The target is the gamma subunit of citrate lyase from an unclassified Oceanispirochaeta.

Target sequence: MQRSSDLETSAGSTGKSDVLVTVQRIKGDLKIELKSTLKNLYSESQKLIIKDTVNKLKEDHLLISVEDNQALDFVLKARLKAAVSALQRTEESS

Starting nanobody, numbered sequentially along the chain: DVQLQASGGGSVQAGGSLRLSCVASQNIFSKFSMGWYRQVPGSQRERVALIASDDAYYAGSVEGRFTISRDNAKNSIYLQMNNLKPEDSAVYYCRAFAGGLYWGQGTQVTVSS

Backbone model:
Amino acid sequence: MQRSSDLETSAGSTGKSDVLVTVQRIKGDLKIELKSTLKNLYSESQKLIIKDTVNKLKEDHLLISVEDNQALDFVLKARLKAAVSALQRTEESS
Amino acid sequence: DVQLQASGGGSVQAGGSLRLSCVASQNIFSKFSMGWYRQVPGSQRERVALIASDDAYYAGSVEGRFTISRDNAKNSIYLQMNNLKPEDSAVYYCRAFAGGLYWGQGTQVTVSS
């Protein structure tokens, strides 16, 4: 039996001033699920940051799950880049 | 923290059906991405189904045969598995994205020819 593994990768944590970003390959368009301790106050700006970062990495067809605990924008970008890069490496070795 | 408990496994003949259940802790009040994974000893875990908001995603090997669903009132997800094949035999795990990375104890599914 030959199975395709639907892998996921993560970077960061839910600790203070950090963000946990998990990235998974999906068949559909980019999907963002965002949970923040600041609730919906900054969710639209964070979604734009995620979309911009993914576009610059030339990726799509991802489910991006973000659990934010007051991370600064550059932390969010860094965690997202780390998780996407790890996914790409995993896909290259399979 | 979220705690997950998977159940509903068992033995069934090929062509049969099983329904797995996974209950999350009662501290979940919003939608989370949740999924079903399976693992054969010696292999990596494979994602078989994922539910994210109102969308469901499936591994190609189970598409059309498995259905993931969610009951937010019971903090639960389910996996309806129809037309089971011997290659579906594995330990099945559920997972949720909520305050940490949790794998509950798995539930064994065994499909005999």
């Amino acid at each position: 039996m030959q199975r395709s593994s639907d892998l996921e990768t993560s970077a960061g944590s839910t600790g203070k001033s950090d963000v946990l970003v998990t990235v998974q390959r999906i068949k559909g368009d980019l999907k963002i699920e965002l949970k923040s301790t600041l609730k919906n106050l900054y969710s639209e700006s964070q979604k734009l940051i995620i979309k911009d970062t993914v576009n610059k990495l030339k990726e799509d067809h991802l489910l991006i799950s973000v659990e934010d605990n007051q991370a600064l924008d550059f932390v969010l970008k860094a965690r997202l880049k780390a998780a996407v890069s790890a996914l790409q490496r995993t896909e290259e070795s399979s | 923290d979220v705690q997950l408990q998977a159940s509903g496994g068992g033995s069934v003949q090929a062509g049969g059906s099983l329904r797995l259940s996974c209950v999350a802790s009662q501290n979940i009040f919003s939608k989370f991405s949740m999924g079903w994974y399976r693992q054969v000893p010696g292999s990596q875990r494979e994602r078989v189904a994922l539910i994210a908001s109102d969308d469901a995603y499936y591994a190609g090997s189970v598409e059309g045969r498995f259905t993931i669903s969610r009951d937010n009132a019971k903090n639960s997800i389910y996996l309806q598995m129809n037309n089971l094949k011997p290659e579906d035999s594995a330990v099945y795990y559920c997972r949720a994205f909520a305050g940490g990375l949790y794998w509950g104890q798995g539930t064994q599914v065994t499909v005999s020819s």

All structures here are computed, and every effect on binding should be read as a prediction drawn from them, not a measurement.

The first trial makes the mutations p.Leu50Gln and p.Ala52Gln in the binder's CDR2. The starting design has no reliably placed complex, so neither old residue has known partners. The variant scores below the start. It too fails to settle on the target, leaving no contacts to explain the difference.

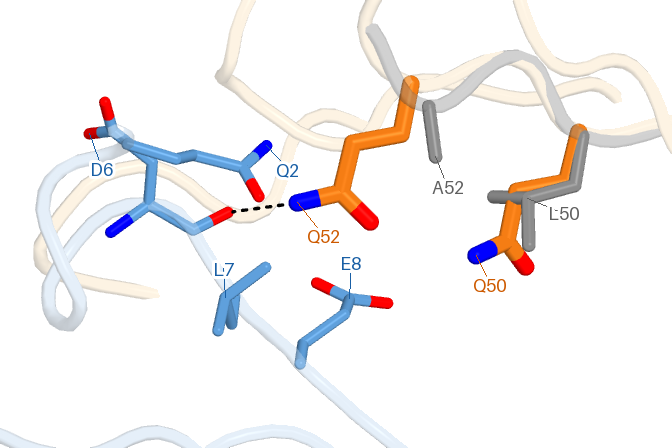
Mutations p.Leu50Gln and p.Ala52Gln near target Gln2, Asp6, Leu7 and Glu8, with the old binder overlaid on the new pose; in close-ups, old side chains are gray, new ones orange and target residues blue. These views use one predicted model apiece and draw its polar contacts as dashes; the text follows the consensus of the predictions, so the two can differ.

The second trial introduces p.Ala98Leu and p.Gly100Tyr in CDR3, again replacing residues with no established contacts. This design ranks lower than the start. Its placement remains uncertain, so the model offers no reason why the added bulk fails to help.

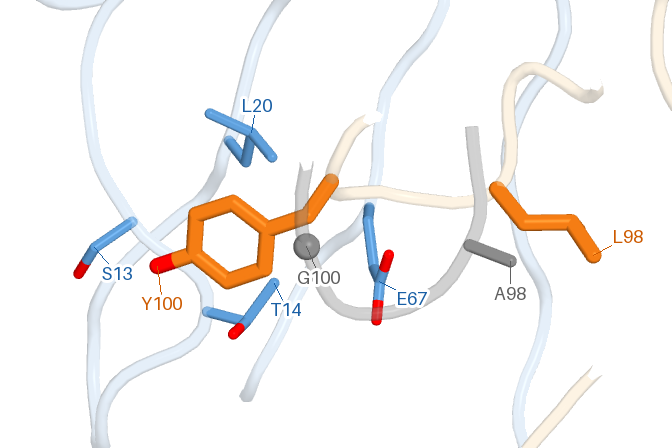
Mutations p.Ala98Leu and p.Gly100Tyr with target Ser13, Thr14, Leu20 and Glu67.

The third trial changes a single CDR3 residue, p.Leu101Phe, where the leucine has no assignable partner. Predicted affinity increases greatly, and this becomes the best design so far. A well-defined complex appears, with binder Phe101 resting on target Thr22 and Ser65. These small strand residues probably leave a shallow surface that a flat ring covers better than a branched side chain does.

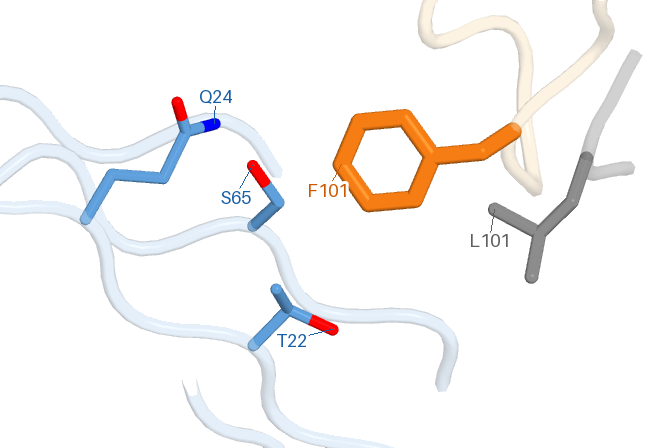
Mutation p.Leu101Phe beside target Thr22, Gln24 and Ser65, with the old binder overlaid on the new pose.

The fourth trial combines p.Phe32Val in CDR1 with p.Gly100Asn. Binder Phe32 lies against target Glu33, while binder Gly100 only grazes target Glu67. The pair scores far below the best design so far, and the defined pose is lost. Valine may cover too little of the glutamate, or asparagine may fit poorly in the loop; the two effects cannot be separated.

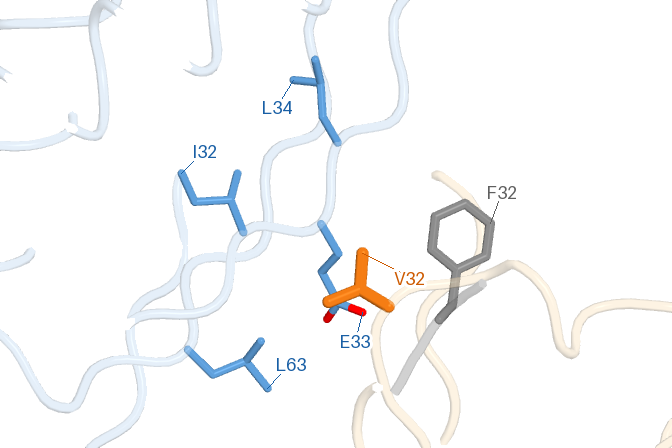
Mutation p.Phe32Val overlaid on the earlier pose, with target Ile32, Glu33, Leu34 and Leu63.

In the fifth trial, CDR2 receives p.Ser53Glu and p.Tyr57Asp. Binder Ser53 touches target Lys31, and binder Tyr57 leans on target Ile26 and Lys31. The variant ranks higher, and both mutations are carried forward. The new Glu53 stays against target Lys31, while Asp57 contacts target Ile26 and Lys27 and hydrogen-bonds to the Lys27 backbone. Negative charge plausibly suits this lysine-bearing stretch, although neither mutation can claim the gain alone.

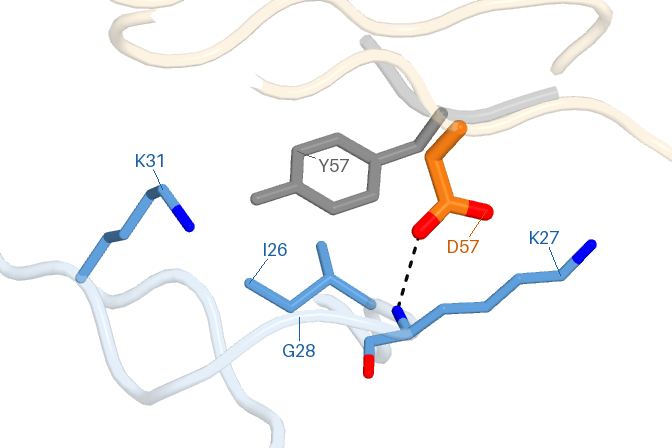
Mutation p.Tyr57Asp with target Ile26, Lys27, Gly28 and Lys31.

The sixth trial makes p.Phe97Pro in CDR3, where the ring sits on target Glu33 and Ser65. Predicted affinity decreases sharply. The proline merely brushes target Thr22, Gln24, Leu63 and Ser65, and binder Phe101 leaves its own partners. Binder Phe32 reaches target Leu34 and Lys35, and binder Glu53 forms a salt bridge with target Lys31, but these do not compensate. The ring at position 97 appears to help seat CDR3 as a whole.

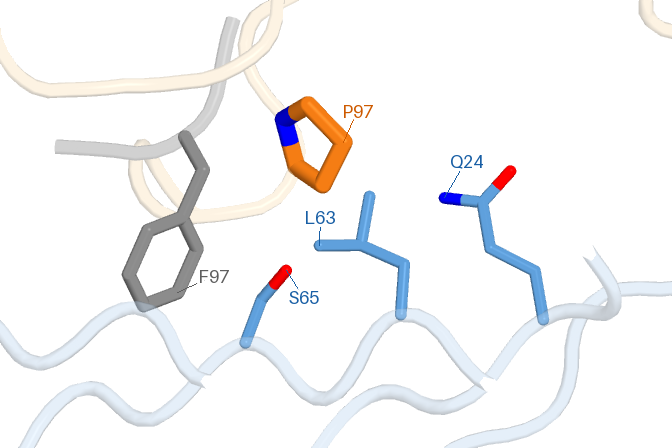
Mutation p.Phe97Pro near target Gln24, Leu63 and Ser65, with the old binder overlaid on the new pose.

The seventh trial is p.Ser33Pro in CDR1. This serine hydrogen-bonds to target Glu33 through both its backbone and its side chain. The design ranks much lower, and no dependable pose remains. Proline has neither a hydroxyl nor a backbone NH to donate, and it restricts the chain, so it likely dismantles this polar anchor.

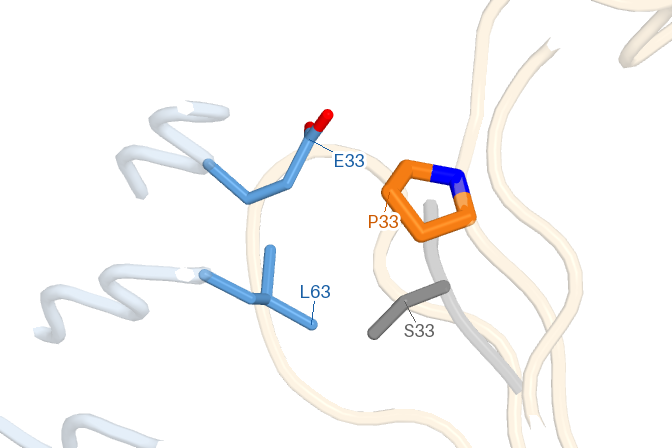
Mutation p.Ser33Pro with target Glu33 and Leu63.

The eighth trial pairs p.Glu53Leu with p.Gly100Tyr. Binder Glu53 rests on target Lys31, and binder Gly100 is at the edge of contact with target Glu67. The result scores far below the best design so far and cannot be placed with confidence. Charge is removed beside a lysine, and a large ring enters a position that had no side chain; either change could be responsible.

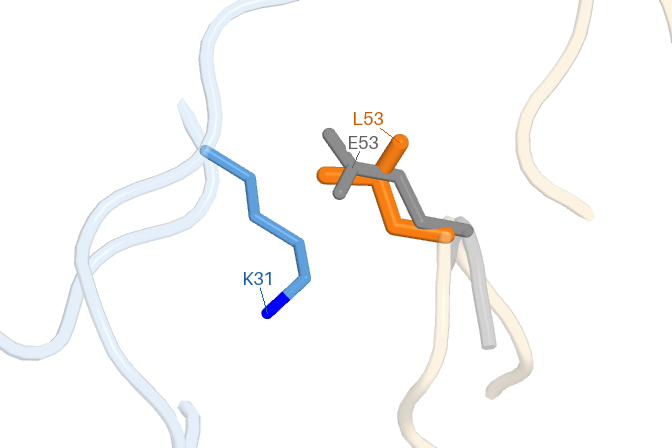
Mutation p.Glu53Leu overlaid on the earlier pose, with target Lys31.

In the ninth trial, p.Ser33Phe accompanies p.Phe101Asn. The serine hydrogen-bonds to target Glu33, and the phenylalanine covers target Thr22 and Ser65. Predicted affinity decreases steeply, with the binder's position no longer resolved. Earlier single mutations point to both sites as important, so losing the hydroxyl at one and the ring at the other may each do harm.

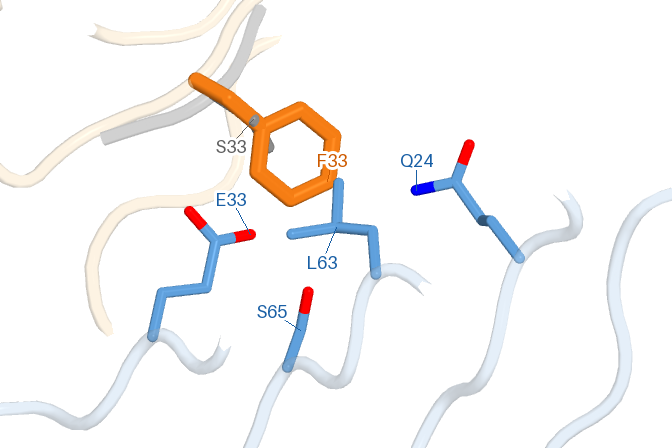
Mutation p.Ser33Phe overlaid on the earlier pose, with target Gln24, Glu33, Leu63 and Ser65.

The tenth trial makes p.Arg95Gln at the base of CDR3, where the arginine forms a salt bridge with target Glu8. The variant ranks far lower and has no settled pose. Glutamine is polar but shorter and uncharged, which suggests that this site needs a positive group able to reach the carboxylate.

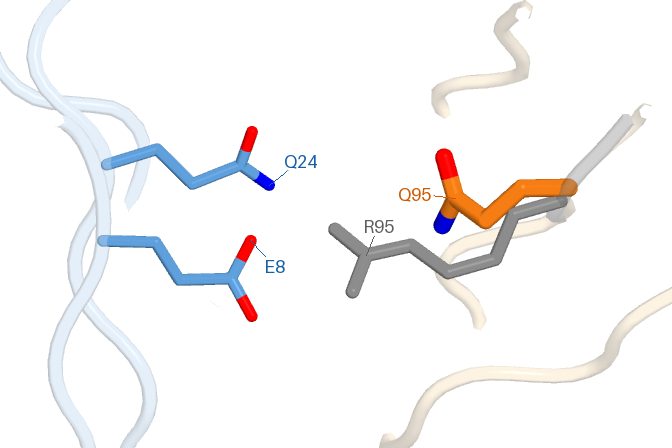
Mutation p.Arg95Gln overlaid on the earlier pose, with target Glu8 and Gln24.

The eleventh trial brings p.Phe97Trp together with p.Gly100Ser. Binder Phe97 contacts target Glu33 and Ser65, and binder Gly100 skims target Glu67. This design scores above the best design so far and takes its place. Trp97 keeps the old partners and extends to target Val66 and Glu67, while Ser100 hydrogen-bonds to that same glutamate. The broader ring probably covers more of the strands, and the small hydroxyl suits an acidic neighbor, but their shares of the gain are unknown.

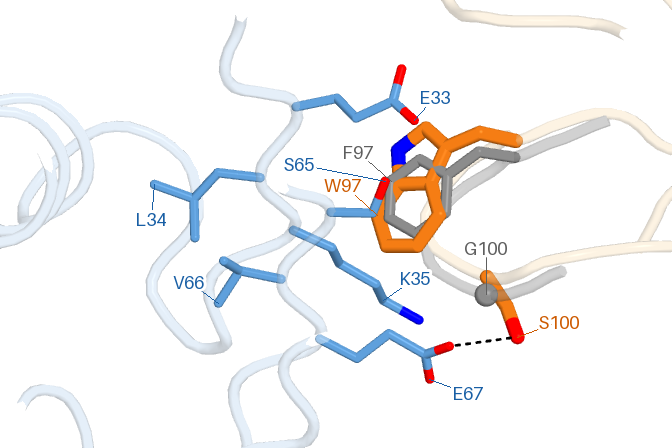
Mutations p.Phe97Trp and p.Gly100Ser with target Glu33, Leu34, Lys35, Ser65, Val66 and Glu67.

The twelfth trial applies p.Phe32Tyr and p.Glu53Tyr, replacing residues that lie against target Glu33 and Lys31, respectively. Predicted affinity is essentially unchanged, and neither mutation is kept. Binder Tyr32 makes only glancing contact with target Glu33, while Tyr53 still rests on target Lys31. A ring can lie along a lysine's hydrocarbon stem, so position 53 may not require a charge, unless opposing effects cancel here.

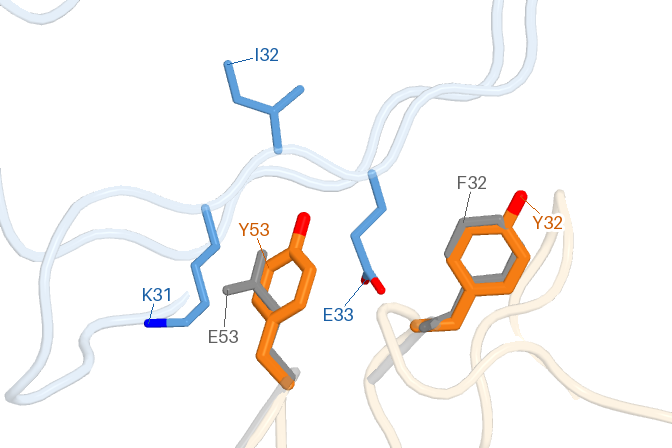
Mutations p.Phe32Tyr and p.Glu53Tyr with target Lys31, Ile32 and Glu33.

The thirteenth trial makes p.Ala52Trp and p.Asp57Ile. Binder Ala52 touches target Lys31; binder Asp57 contacts target Ile26 and Lys27 and bonds to the latter's backbone. The variant ranks lower. Both new side chains keep the packing partners, but the backbone hydrogen bond disappears, as does a salt bridge from binder Asp55 to target Lys31. Binder Tyr37 gains a hydrogen bond to target Glu8, which apparently does not make up for the polar contacts lost from CDR2.

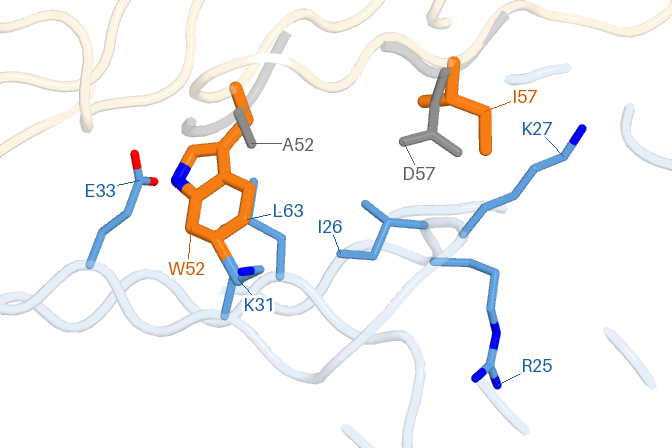
Mutations p.Ala52Trp and p.Asp57Ile with target Arg25, Ile26, Lys27, Lys31, Glu33 and Leu63.

The fourteenth trial joins p.Arg95Lys to p.Ser100Pro, altering the salt bridge to target Glu8 and the hydrogen bond to target Glu67. It scores below the best design so far. Lys95 preserves the salt bridge, but Pro100 hardly meets its glutamate. Binder Arg47 loses contact with target Leu7, while the backbone of binder Tyr58 bonds to target Lys27. The surviving pose fits a need for positive charge at position 95; the cost could come from lysine's different geometry or proline's rigidity.

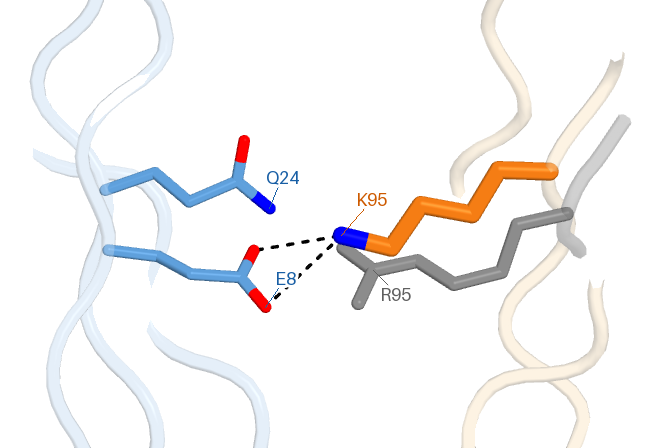
Mutation p.Arg95Lys with target Glu8 and Gln24.

In the fifteenth trial, p.Asp57Leu and p.Ser100Asn replace the residues that hydrogen-bond to the target's Lys27 backbone and Glu67. Predicted affinity decreases markedly, and the pose becomes uncertain. Leucine's side chain cannot hydrogen-bond, and asparagine at position 100 also featured when the pose was lost in the fourth trial, so both are suspects.

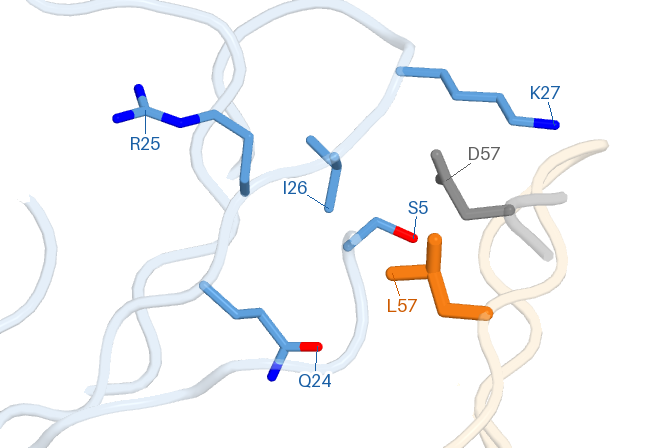
Mutation p.Asp57Leu with target Ser5, Gln24, Arg25, Ile26 and Lys27.

The sixteenth trial combines p.Arg95Ser with p.Ser100Asn, at the binder's links to target Glu8 and Glu67. The design ranks much lower, without a reliable placement. Serine, like glutamine, cannot form the salt bridge. That loss might be enough by itself, so the trial says little about the asparagine.

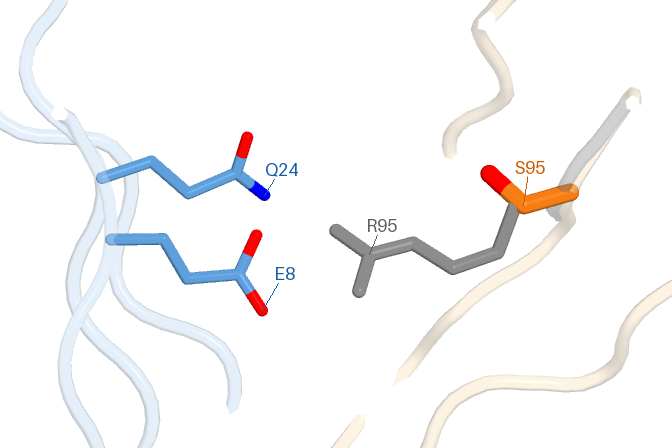
Mutation p.Arg95Ser overlaid on the earlier pose, with target Glu8 and Gln24.

The seventeenth trial restores two original residues through p.Asp57Tyr and p.Trp97Phe. The aspartate engages target Ile26 and Lys27, and the tryptophan spans target Glu33, Ser65, Val66 and Glu67. Predicted affinity decreases. Tyr57 adds contact with target Lys31 but lacks the backbone hydrogen bond, and Phe97 falls short of target Val66. Binder Glu53 gains a salt bridge to target Lys31, while binder Arg47 leaves target Leu7. The missing bond and the smaller ring are both plausible causes.

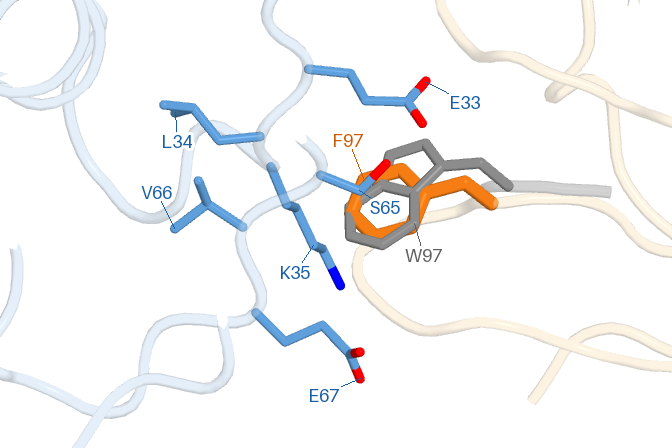
Mutation p.Trp97Phe with target Glu33, Leu34, Lys35, Ser65, Val66 and Glu67.

The eighteenth trial makes p.Asp57Ser and p.Ser100Gly, where the old side chains hydrogen-bond to the target's Lys27 backbone and Glu67. The variant ranks about level with the best design so far, which is retained. Ser57 keeps the backbone bond with less packing, Gly100 scarcely reaches target Glu67, and binder Tyr37 bonds to target Glu8. This suggests that hydrogen bonding matters more than charge at position 57, and that the hydroxyl at position 100 is dispensable.

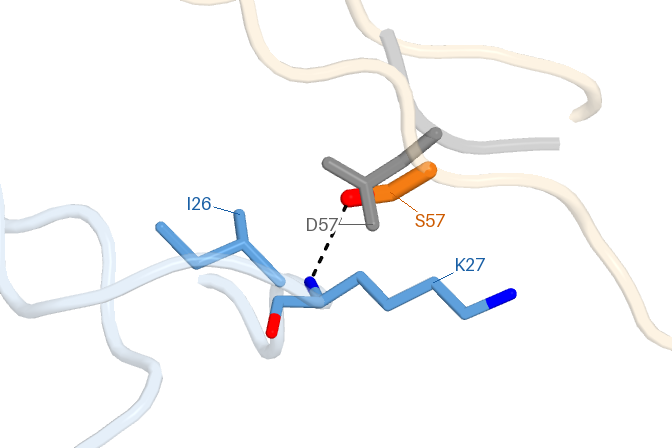
Mutation p.Asp57Ser with target Ile26 and Lys27.

The nineteenth trial introduces p.Gly99Ala and p.Ser100Lys. Binder Gly99 lightly touches target Lys35 and Glu67, and binder Ser100 hydrogen-bonds to the latter. The pair scores below the best design so far. Ala99 settles against target Lys35, but Lys100 makes no salt bridge and only skirts target Glu67. Binder Tyr37 bonds to target Glu8, while binder Asp57 loses its packing on target Lys27. An opposite charge nearby seems to be of little use if the loop cannot aim it at its partner.

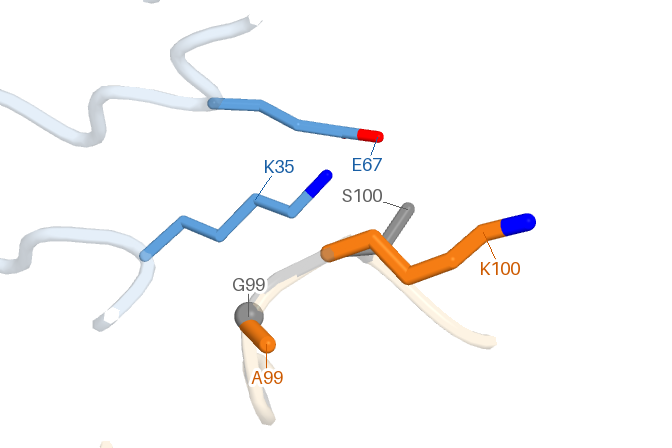
Mutations p.Gly99Ala and p.Ser100Lys with target Lys35 and Glu67.

The best design overall comes from the eleventh trial and carries p.Ser53Glu, p.Tyr57Asp, p.Phe97Trp, p.Gly100Ser and p.Leu101Phe. It ranks far higher than the start and has a confidently modelled interface.

Final sequence: DVQLQASGGGSVQAGGSLRLSCVASQNIFSKFSMGWYRQVPGSQRERVALIAEDDADYAGSVEGRFTISRDNAKNSIYLQMNNLKPEDSAVYYCRAWAGSFYWGQGTQVTVSS

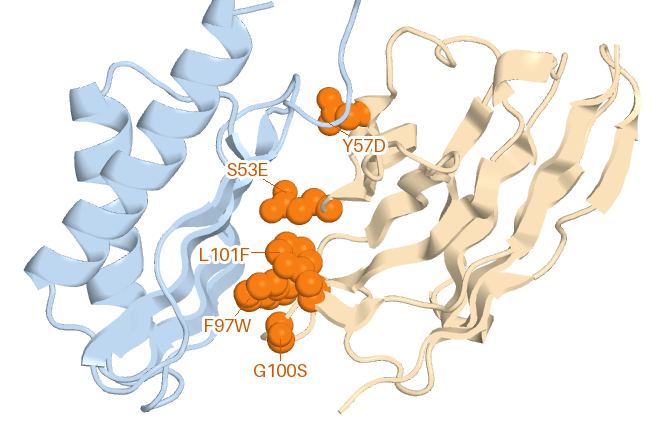
The whole final complex, with the target pale blue, the binder pale orange and side chains that differ from the start shown as orange spheres.

Against this target, the predictions favor aromatic rings laid across the strands and held by polar anchors. Single mutations give the clearest support for four binder positions: phenylalanine at 101 over target Thr22 and Ser65, an aromatic at 97 over target Glu33 and Ser65, arginine at 95 opposite target Glu8, and serine at 33 bonded to target Glu33. Tryptophan reaches farthest at position 97 and appears preferable, though it is never tested alone.

Paired mutations suggest that binder position 57 wants a short hydrogen-bonding side chain, aspartate or serine, for the target's Lys27 backbone. Position 100 does best with serine or glycine, position 53 accepts glutamate or tyrosine, and position 32 accepts phenylalanine or tyrosine. The modelled interface also uses residues that no trial changes: binder Asp55 and Glu63 form salt bridges with target Lys31 and Lys27, respectively, and framework Glu46 and Arg47 meet target Ser4, with Arg47 also engaging target Leu7, Gln24 and Arg25.

The predictions argue most firmly against proline at binder positions 33 and 97 and against removing the positive charge at 95. With less certainty, they disfavor large hydrophobic residues at 57, added bulk at 52, and asparagine, tyrosine, proline or lysine at 100.